A binder for this site on a DUF4440 domain-containing protein from Exiguobacterium faces a mixed surface: hydrophobic side chains lie among many carboxylates, on helices and neighbouring loops. It must cover the greasy parts without burying acids that have no polar partner.

The target sequence is: MTLENTMHQLQESMLKGDLTQVSHLLSPEFTFIDALGRSFDAETYLDHYVDPENIRWLSRTDDFSYIDHFEDTAIQYSLTEDRFEYGTTQYVGRFRVVSVYRATTEGWKWHFGQLTSLDPS

The starting antibody Fv is: VH: QVQLQESGPGLVQPSQSLSITCTVSGFSLKAWTIHWVRQSPGKGLEWLGVINSDGKTYYNAAFISRLSISKDNSKSQVFFKMNSLQTNDTAIYFCVRQSLVLKTLYYWGQGTLVTVSA VL: DVLMTQTPLSLPVSLGDQASISCRSSQTLLDSDGDNRLEWYLQKPGQSPKLLIYKASNRASGVPDRFSGSGSGTDFTLKISRVEAADLGVYYCFQSVQYPYTFGGGTKLEIK

Modelled complex:
Amino acid sequence: MTLENTMHQLQESMLKGDLTQVSHLLSPEFTFIDALGRSFDAETYLDHYVDPENIRWLSRTDDFSYIDHFEDTAIQYSLTEDRFEYGTTQYVGRFRVVSVYRATTEGWKWHFGQLTSLDPS
Amino acid sequence: QVQLQESGPGLVQPSQSLSITCTVSGFSLKAWTIHWVRQSPGKGLEWLGVINSDGKTYYNAAFISRLSISKDNSKSQVFFKMNSLQTNDTAIYFCVRQSLVLKTLYYWGQGTLVTVSA
Amino acid sequence: DVLMTQTPLSLPVSLGDQASISCRSSQTLLDSDGDNRLEWYLQKPGQSPKLLIYKASNRASGVPDRFSGSGSGTDFTLKISRVEAADLGVYYCFQSVQYPYTFGGGTKLEIK
Repeated sequence: MTLENTMHQLQESMLKGDLTQVSHLLSPEFTFIDALGRSFDAETYLDHYVDPENIRWLSRTDDFSYIDHFEDTAIQYSLTEDRFEYGTTQYVGRFRVVSVYRATTEGWKWHFGQLTSLDPS
Repeated sequence: QVQLQESGPGLVQPSQSLSITCTVSGFSLKAWTIHWVRQSPGKGLEWLGVINSDGKTYYNAAFISRLSISKDNSKSQVFFKMNSLQTNDTAIYFCVRQSLVLKTLYYWGQGTLVTVSA
Repeated sequence: DVLMTQTPLSLPVSLGDQASISCRSSQTLLDSDGDNRLEWYLQKPGQSPKLLIYKASNRASGVPDRFSGSGSGTDFTLKISRVEAADLGVYYCFQSVQYPYTFGGGTKLEIK
């Protein structure tokens, strides 16, 4: 319902691999760009970054978060440390994250996300 | 990668039963809805039925007396069974994963041709 | 059942032409949320169908903007502003407002 509730539910649902709950929090036009520059829509994001068949999130911690509010749009800037398993390999990464949220009649939805890696390549 | 692959008998005689297995990979079958659609020269695309993530099924009334859809989440398999085949049941049979956000027929298997011939 | 009628059944074109395909339903495709549950699919030769348009007018991810859908209720149109070779195949409209879900009869877009 509120932006804060959407952000909270999204984080909880992703850590649990709850595809149904995450799908309710994404806009139909959702776009995500990962740290490798690959582009995902809502469906491919769910497959690649949520479905426990493909990924297991271990933790996500925020060091900083700032939100810029407009009428029906909010832009979140954050620094994160993410831990996850993909296949048999565990990854740890630190990212600058930009997320865009849009207000709808059903509440706030995640509309766009982009990661930039903070780790040296 | 998301994949759906249908495996069927190819050739079936009239009055026999059809069994097709849809084996999926790259996604957790228990969380997704799977539709069955067929394509024939005479009728084009026909929607046959659906099995939801919770296992509940809905069938096209034209087929409900002879159609059964089930699944085994632990094996990542969806099962399609249709009894009393006739020659007009000759078609390519598809299993299709419904998208979660848009609820559209998004990922299709390659299809399996079933020919019903004496 | 919701009957879906497509016209034309065959649409011969030259590359670069504009193409227009009609889909008419026997009853309204508006759902309780006010969305038209009308989709367009393209099946290229030897391939499975692929989603082009959802909710009558929204392009699926990766679909070029030369494709546009319009209409509401019972009358729907798919337009291709400039046909390319990759656009050839059979176009189907589809309703998911009520069971059984139903397809239109298809429109074959082909070179004349």

Heavy- and light-chain residues carry the prefixes H: and L:, target residues have none, and numbering is sequential along each chain. All structures and outcomes here come from computational predictions assessed at the interface, not from measurements.

The first mutant, H:p.Arg97Pro, replaces a CDR-H3 arginine that forms salt bridges with Glu43 and Asp47. Predicted binding is far lower than for the starting design, which stays the running best. The mutant cannot be placed reliably on the target. Proline removes the positive charge and restricts the backbone, and either change could be responsible.

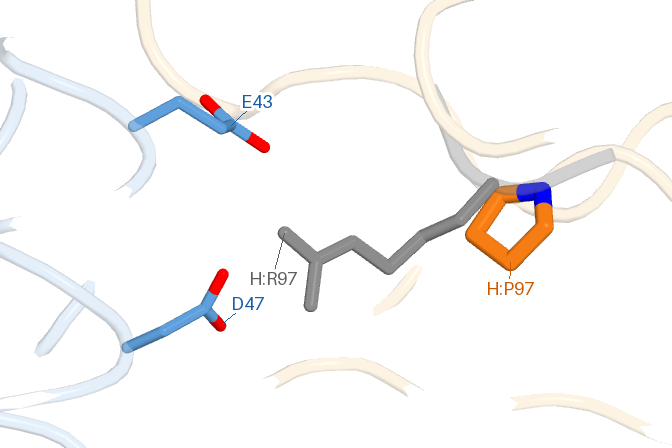
H:p.Arg97Pro laid onto the earlier pose near Glu43 and Asp47, with the old side chain gray, the new one orange and target residues blue. Dashes in these pictures mark polar contacts in a single prediction; the discussion ignores those that don't recur across predictions.

Next come H:p.Gly26Thr, H:p.Phe27Ser, H:p.Leu100Asn and L:p.Ser61Asn. In CDR-H1, the H:Gly26 backbone hydrogen-bonds to Asn54, while H:Phe27 grazes Asp47, Asp51 and Glu53. H:Leu100 in CDR-H3 nestles against Leu19, Ser23 and Leu46, its backbone bonding to Glu43, and L:Ser61 in CDR-L2 rests on Asp41. The set is predicted to weaken binding sharply. No dependable pose emerges, and this mutant alone cannot separate the causes.

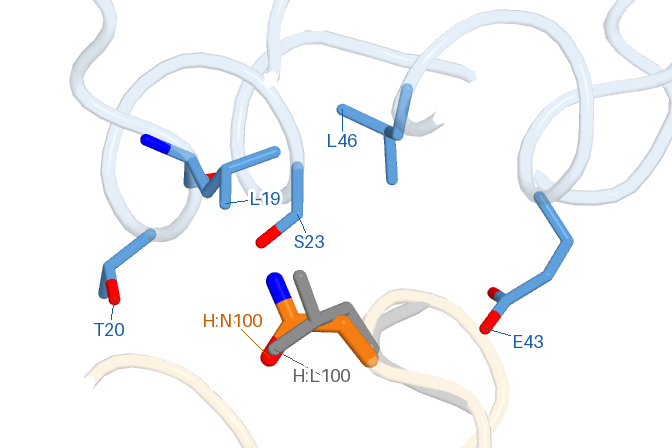
H:p.Leu100Asn laid onto the earlier pose beside Leu19, Ser23, Glu43 and Leu46.

H:p.Gln98Asn and H:p.Val101Pro alter a CDR-H3 glutamine that brushes Glu43 and a valine lying against Ser23 and Ala42. In this binder, the pair greatly reduces predicted binding. The pose is uncertain. Proline may distort the loop, although the shorter amide could also contribute.

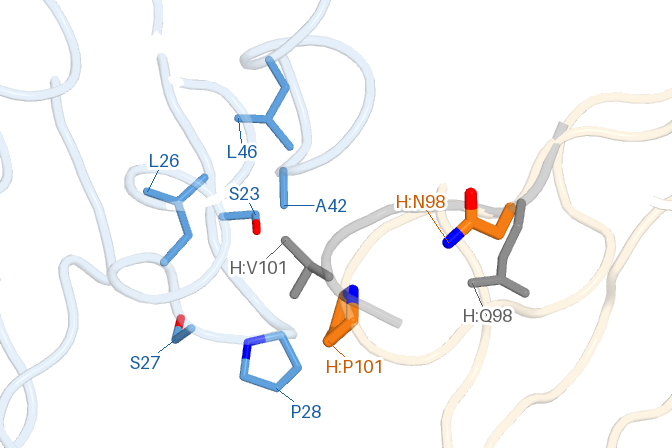
H:p.Val101Pro and H:p.Gln98Asn laid onto the earlier pose, with Ser23, Pro28 and Ala42.

H:p.Leu100Asn now appears alone, changing the side chain that covers Leu19, Ser23 and Leu46. Its computed effect on binding, judged against the running best, is a large reduction, with no trustworthy pose. Asparagine is close to leucine in size but polar, so it probably pays to shed water and gains little from the target's leucines. This mutation could by itself account for the second mutant's result.

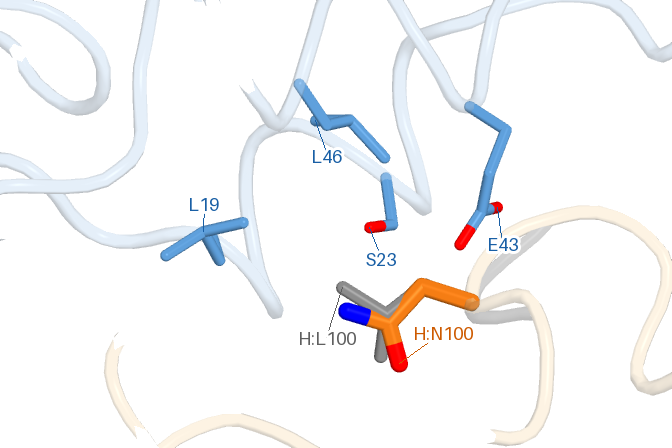
H:p.Leu100Asn with Leu19, Ser23, Glu43 and Leu46.

H:p.Asn52Asp and H:p.Tyr58Asp change CDR-H2 residues that make no lasting contact with the target. The model predicts improved binding, and the pair is carried into the new running best. Neither aspartate makes a lasting contact either, so the contacts do not explain the gain.

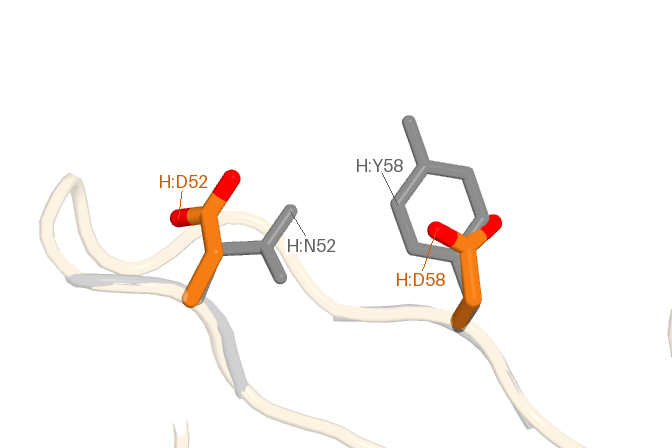
H:p.Asn52Asp and H:p.Tyr58Asp, with no target residue near enough to draw.

The next mutant combines H:p.Gly26Phe, H:p.Ser28Gln, H:p.Ser99Thr and L:p.Ser61Met. The original residues bond to Asn54, bond to Asp51, lie against Glu43 and lean on Asp41, respectively. For this combination, predicted binding is far lower. Its placement is unresolved. Every replacement is larger, so crowding is plausible, but no single position can be blamed.

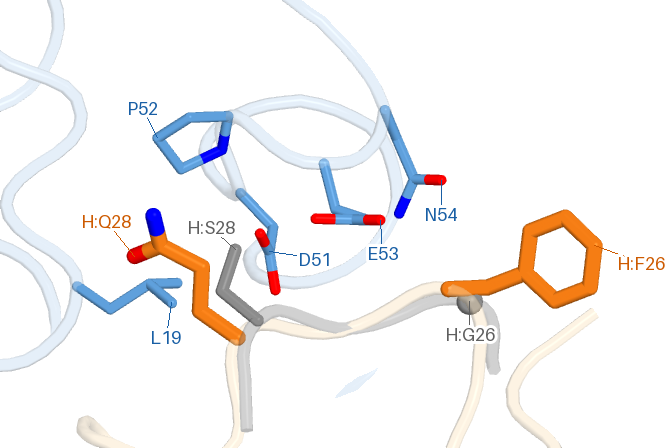
H:p.Ser28Gln and H:p.Gly26Phe with Asp51, Glu53 and Asn54.

H:p.Gly26Lys, H:p.Ala31Tyr, H:p.Tyr107Lys and L:p.Tyr54Ile come together. H:Gly26 bonds to Asn54, and H:Ala31 in CDR-H1 touches Leu19. H:Tyr107 in CDR-H3 skims Glu43, Thr44 and Asp47, and the framework residue L:Tyr54 skims Pro28. The mutations weaken predicted binding.

H:Lys26 keeps the backbone bond, and H:Tyr31 bonds to the Gly17 backbone while contacting Asp18, Leu19 and Pro52. However, H:Lys107 and L:Ile54 make no steady contact, and H:Tyr106 loses its hydrogen bond to Asp41. Those losses may outweigh what the new tyrosine adds.

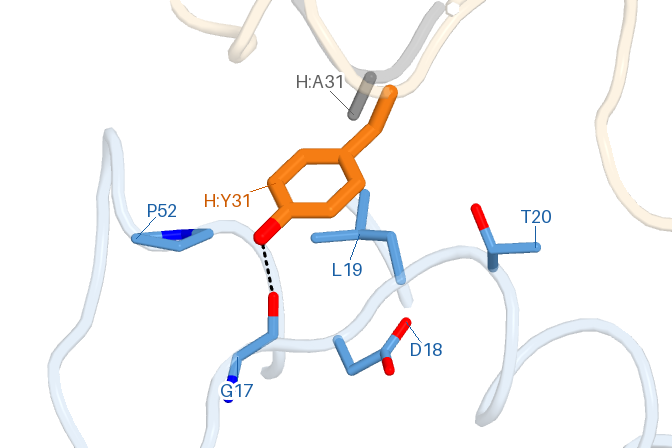
H:p.Ala31Tyr with Gly17, Asp18, Leu19 and Pro52.

H:p.Ser99Gly removes a CDR-H3 side chain lying against Glu43. In this binder, it leaves predicted binding about the same and is not kept. Glycine only grazes Glu43, but the H:Val101 backbone gains a hydrogen bond to that acid. H:Trp32 trades contact with Glu43 for Leu46, and H:Arg97 loses its salt bridge to Glu43. The gains and losses appear to cancel.

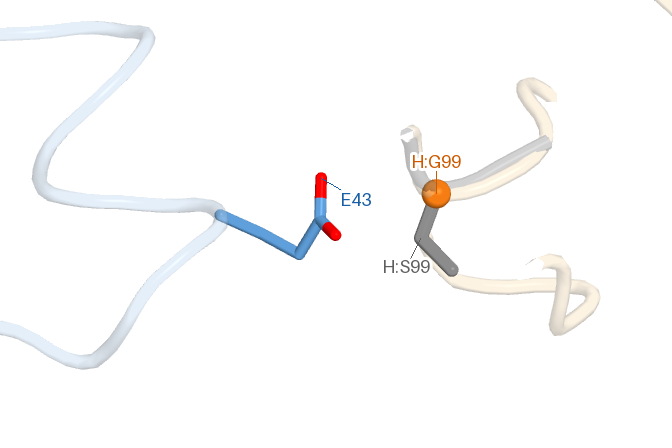
H:p.Ser99Gly beside Glu43.

H:p.Ser99Leu, H:p.Leu100Val, H:p.Leu102Phe and L:p.Ser61Glu replace residues touching, in order, Glu43, the Leu19 and Leu46 patch, Pro28 and Asp41. Against the running best, the expected effect on binding is a steep reduction. No convincing pose is found. Leucine may crowd Glu43, valine may fall short of the patch, or glutamate may repel Asp41; the mutant cannot distinguish these possibilities.

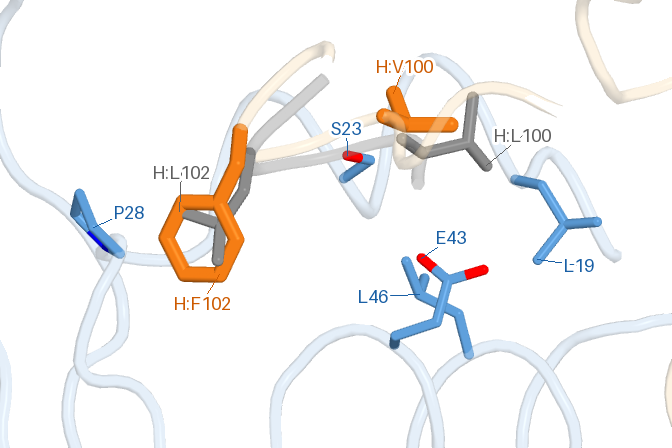
H:p.Leu100Val and H:p.Leu102Phe with Leu19, Pro28, Glu43 and Leu46.

H:p.Leu102Ile swaps the CDR-H3 leucine resting on Pro28 for its isomer. The model predicts severely impaired binding. Isoleucine makes only glancing contact with Pro28, which H:Val101 now meets. Branching nearer the backbone may fit poorly in this version of the loop, though the contact changes seem small for such a drop.

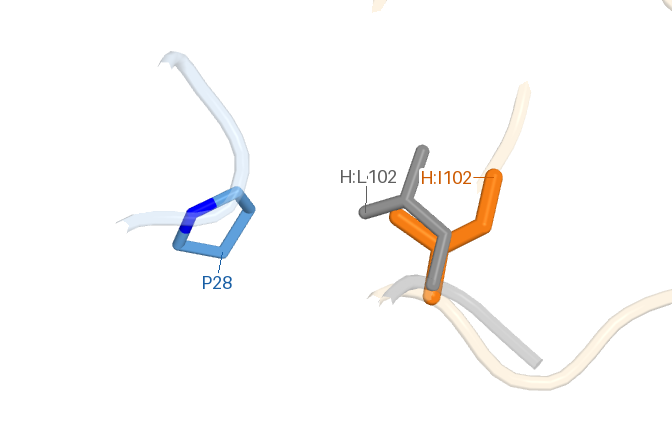
H:p.Leu102Ile beside Pro28.

H:p.Ser99Gly returns with H:p.Thr104Val, H:p.Tyr107Phe and L:p.Asn58Thr. H:Ser99 lies against Glu43, and H:Tyr107 skims Glu43, Thr44 and Asp47. H:Thr104 in CDR-H3 and L:Asn58 in CDR-L2 have no steady partners. For this set, predicted binding is higher, and all four mutations enter the running best.

The backbones of H:Val101 and H:Leu102 now join that of H:Leu100 in bonding to Glu43. H:Trp32 again shifts from Glu43 to Leu46, H:Arg97 releases Glu43, and H:Leu100 loses Ser23. H:Gly99 and H:Phe107 touch the target lightly, L:Thr58 brushes Glu29, and H:Val104 has no steady partner. Cradling a carboxylate with backbone amides may help, but glycine alone was neutral, so the credit belongs to the combination.

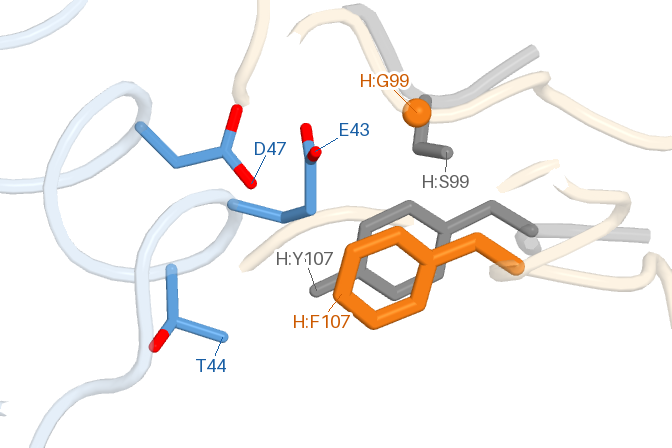
H:p.Tyr107Phe and H:p.Ser99Gly with Glu43, Thr44 and Asp47.

H:p.Gly26Lys and H:p.Gly99Lys replace the glycines that bond to Asn54 and graze Glu43. The pair is predicted to weaken binding drastically, and the complex has no reliable arrangement. Positive charge might seem suited to an acidic surface, but a long side chain at H:99 may leave no room for Glu43. H:Lys26 could also contribute.

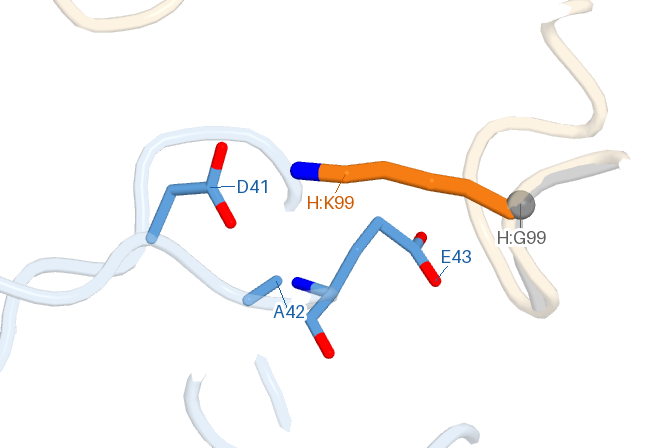
H:p.Gly99Lys laid onto the earlier pose near Asp41, Ala42 and Glu43.

H:p.Gly99Arg and H:p.Leu100Pro change the glycine beside Glu43 and the leucine that covers Leu19 and Leu46 while bonding to Glu43. In this binder, they strongly reduce predicted binding. The pose remains undetermined. Proline has no backbone NH to offer a carboxylate and arginine is bulky, so either could disrupt the cradle.

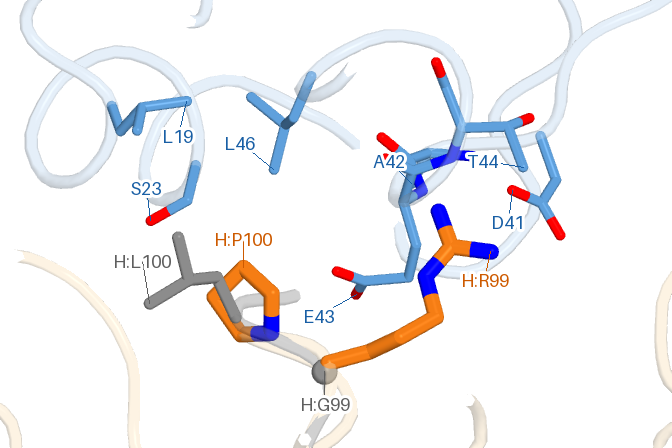
H:p.Leu100Pro and H:p.Gly99Arg laid onto the earlier pose, with Leu19, Glu43 and Leu46.

H:p.Leu102Ile is tried again, now that the leucine touches Pro28 and Glu43 and bonds to Glu43 through its backbone. Judged against the running best, the computed effect on binding is roughly neutral, and the leucine stays. Isoleucine keeps the Pro28 contact and the backbone bond. The loop's added anchoring may let it tolerate a swap that was costly earlier: a mutation's effect depends on its background.

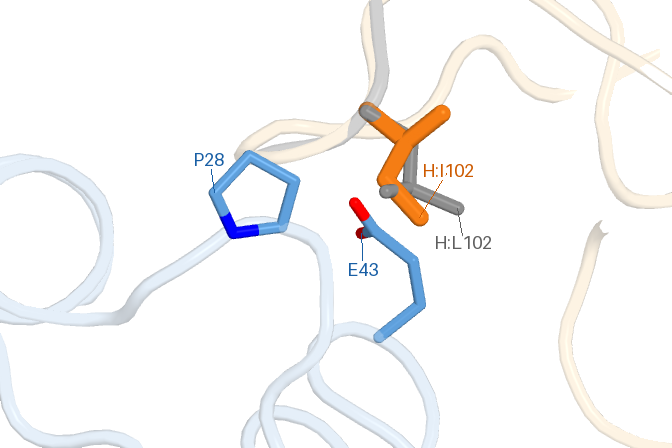
H:p.Leu102Ile with Pro28 and Glu43.

H:p.Leu100Glu and H:p.Tyr106Val replace the leucine over Leu19 and Leu46 and a CDR-H3 tyrosine that bonds to Asp41 and lies against Asp41 and Glu43. The model predicts heavily impaired binding and offers no credible pose. Glutamate would bring charge onto a hydrophobic patch, and valine lacks the tyrosine's hydroxyl. Either may be costly.

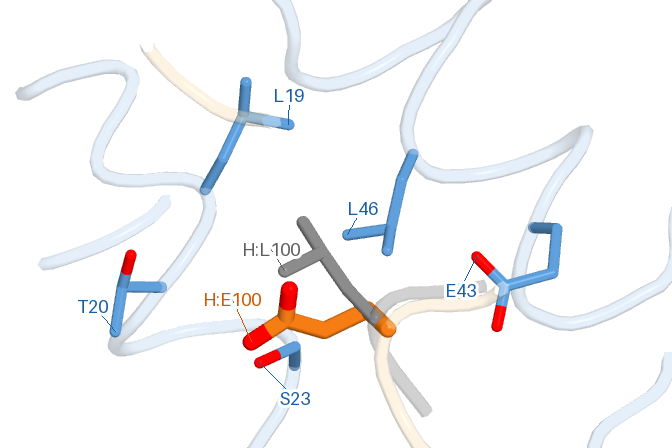
H:p.Leu100Glu laid onto the earlier pose beside Leu19, Glu43 and Leu46.

H:p.Trp32Tyr shrinks a CDR-H1 aromatic that rests against Leu19 and Leu46. For this mutant, predicted binding is higher, and it becomes the running best. Tyrosine makes only light contact with Leu19, Leu46, Asp47 and Asp51, which does not readily explain the gain. The smaller ring may let neighbouring residues settle more closely.

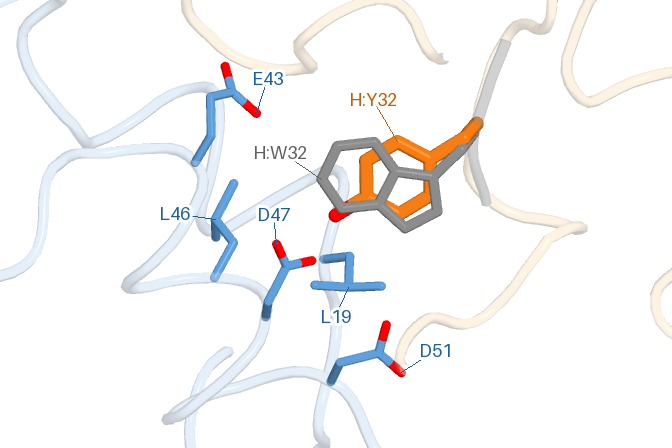
H:p.Trp32Tyr with Leu19, Leu46, Asp47 and Asp51.

H:p.Ile34Leu changes a CDR-H1 residue with no steady target contact, and H:p.Tyr106Asp replaces the tyrosine that bonds to Asp41 and lies against Glu43. Together they weaken predicted binding severely. H:Leu34 still has no partner, while H:Asp106 sits close to the like-charged Glu43. H:Val2 loses Asp47, L:Ser61 loses Asp41, and L:Tyr54 loses a hydrogen bond to the Pro28 backbone. Repulsion is the likely cause, although the aspartate is not tested alone.

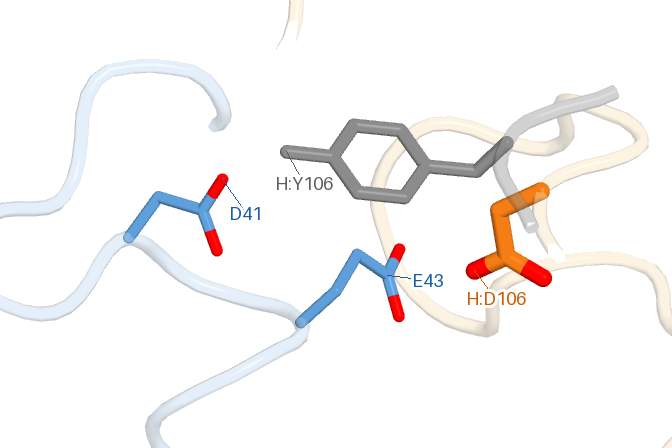
H:p.Tyr106Asp with Asp41 and Glu43.

The best design overall carries H:p.Trp32Tyr, H:p.Asn52Asp, H:p.Tyr58Asp, H:p.Ser99Gly, H:p.Thr104Val, H:p.Tyr107Phe and L:p.Asn58Thr. It is predicted to bind far better than the starting design, with a confidently modelled interface.

Its sequence is: VH: QVQLQESGPGLVQPSQSLSITCTVSGFSLKAYTIHWVRQSPGKGLEWLGVIDSDGKTDYNAAFISRLSISKDNSKSQVFFKMNSLQTNDTAIYFCVRQGLVLKVLYFWGQGTLVTVSA VL: DVLMTQTPLSLPVSLGDQASISCRSSQTLLDSDGDNRLEWYLQKPGQSPKLLIYKASTRASGVPDRFSGSGSGTDFTLKISRVEAADLGVYYCFQSVQYPYTFGGGTKLEIK

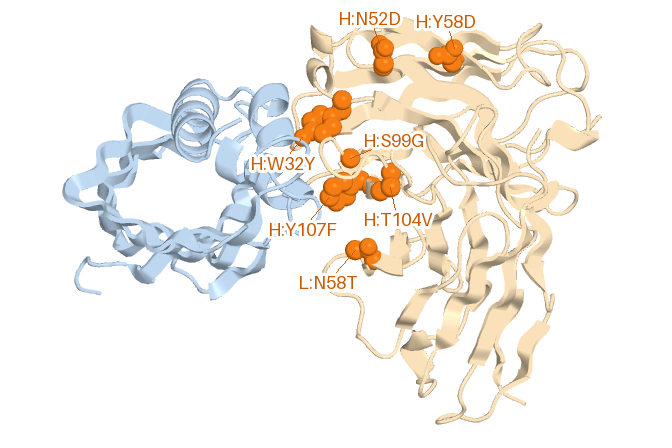
The final complex, with the target pale blue, the binder pale orange and side chains that differ from the start as orange spheres.

On this target, the predictions favor a CDR-H3 that offers hydrophobic side chains to the greasy patches and backbone hydrogen bonds to Glu43. H:Leu100 covers Leu19, Ser23 and Leu46, H:Val101 meets Ser23, Leu26 and Ala42, and H:Leu102 rests on Pro28, while their backbones hold Glu43. Nearby acids are best given partners, with H:Arg97 for Asp47 and H:Tyr106 for Asp41.

Around this core, H:Ser28 bonds to Asp51, the H:Gly26 backbone to Asn54, and L:Tyr54 to the Pro28 backbone. H:Ala31, H:Val2 and L:Ser61 rest on Leu19, Asp47 and Asp41, respectively. The predictions prefer tyrosine to tryptophan at H:32 and favor keeping H:99 small.

They argue most directly against proline at H:97 and a polar side chain at H:100. On the weaker evidence of combined mutations, they also discourage proline at H:100 or H:101, bulk at H:99 even when positively charged, and a carboxylate beside Glu43.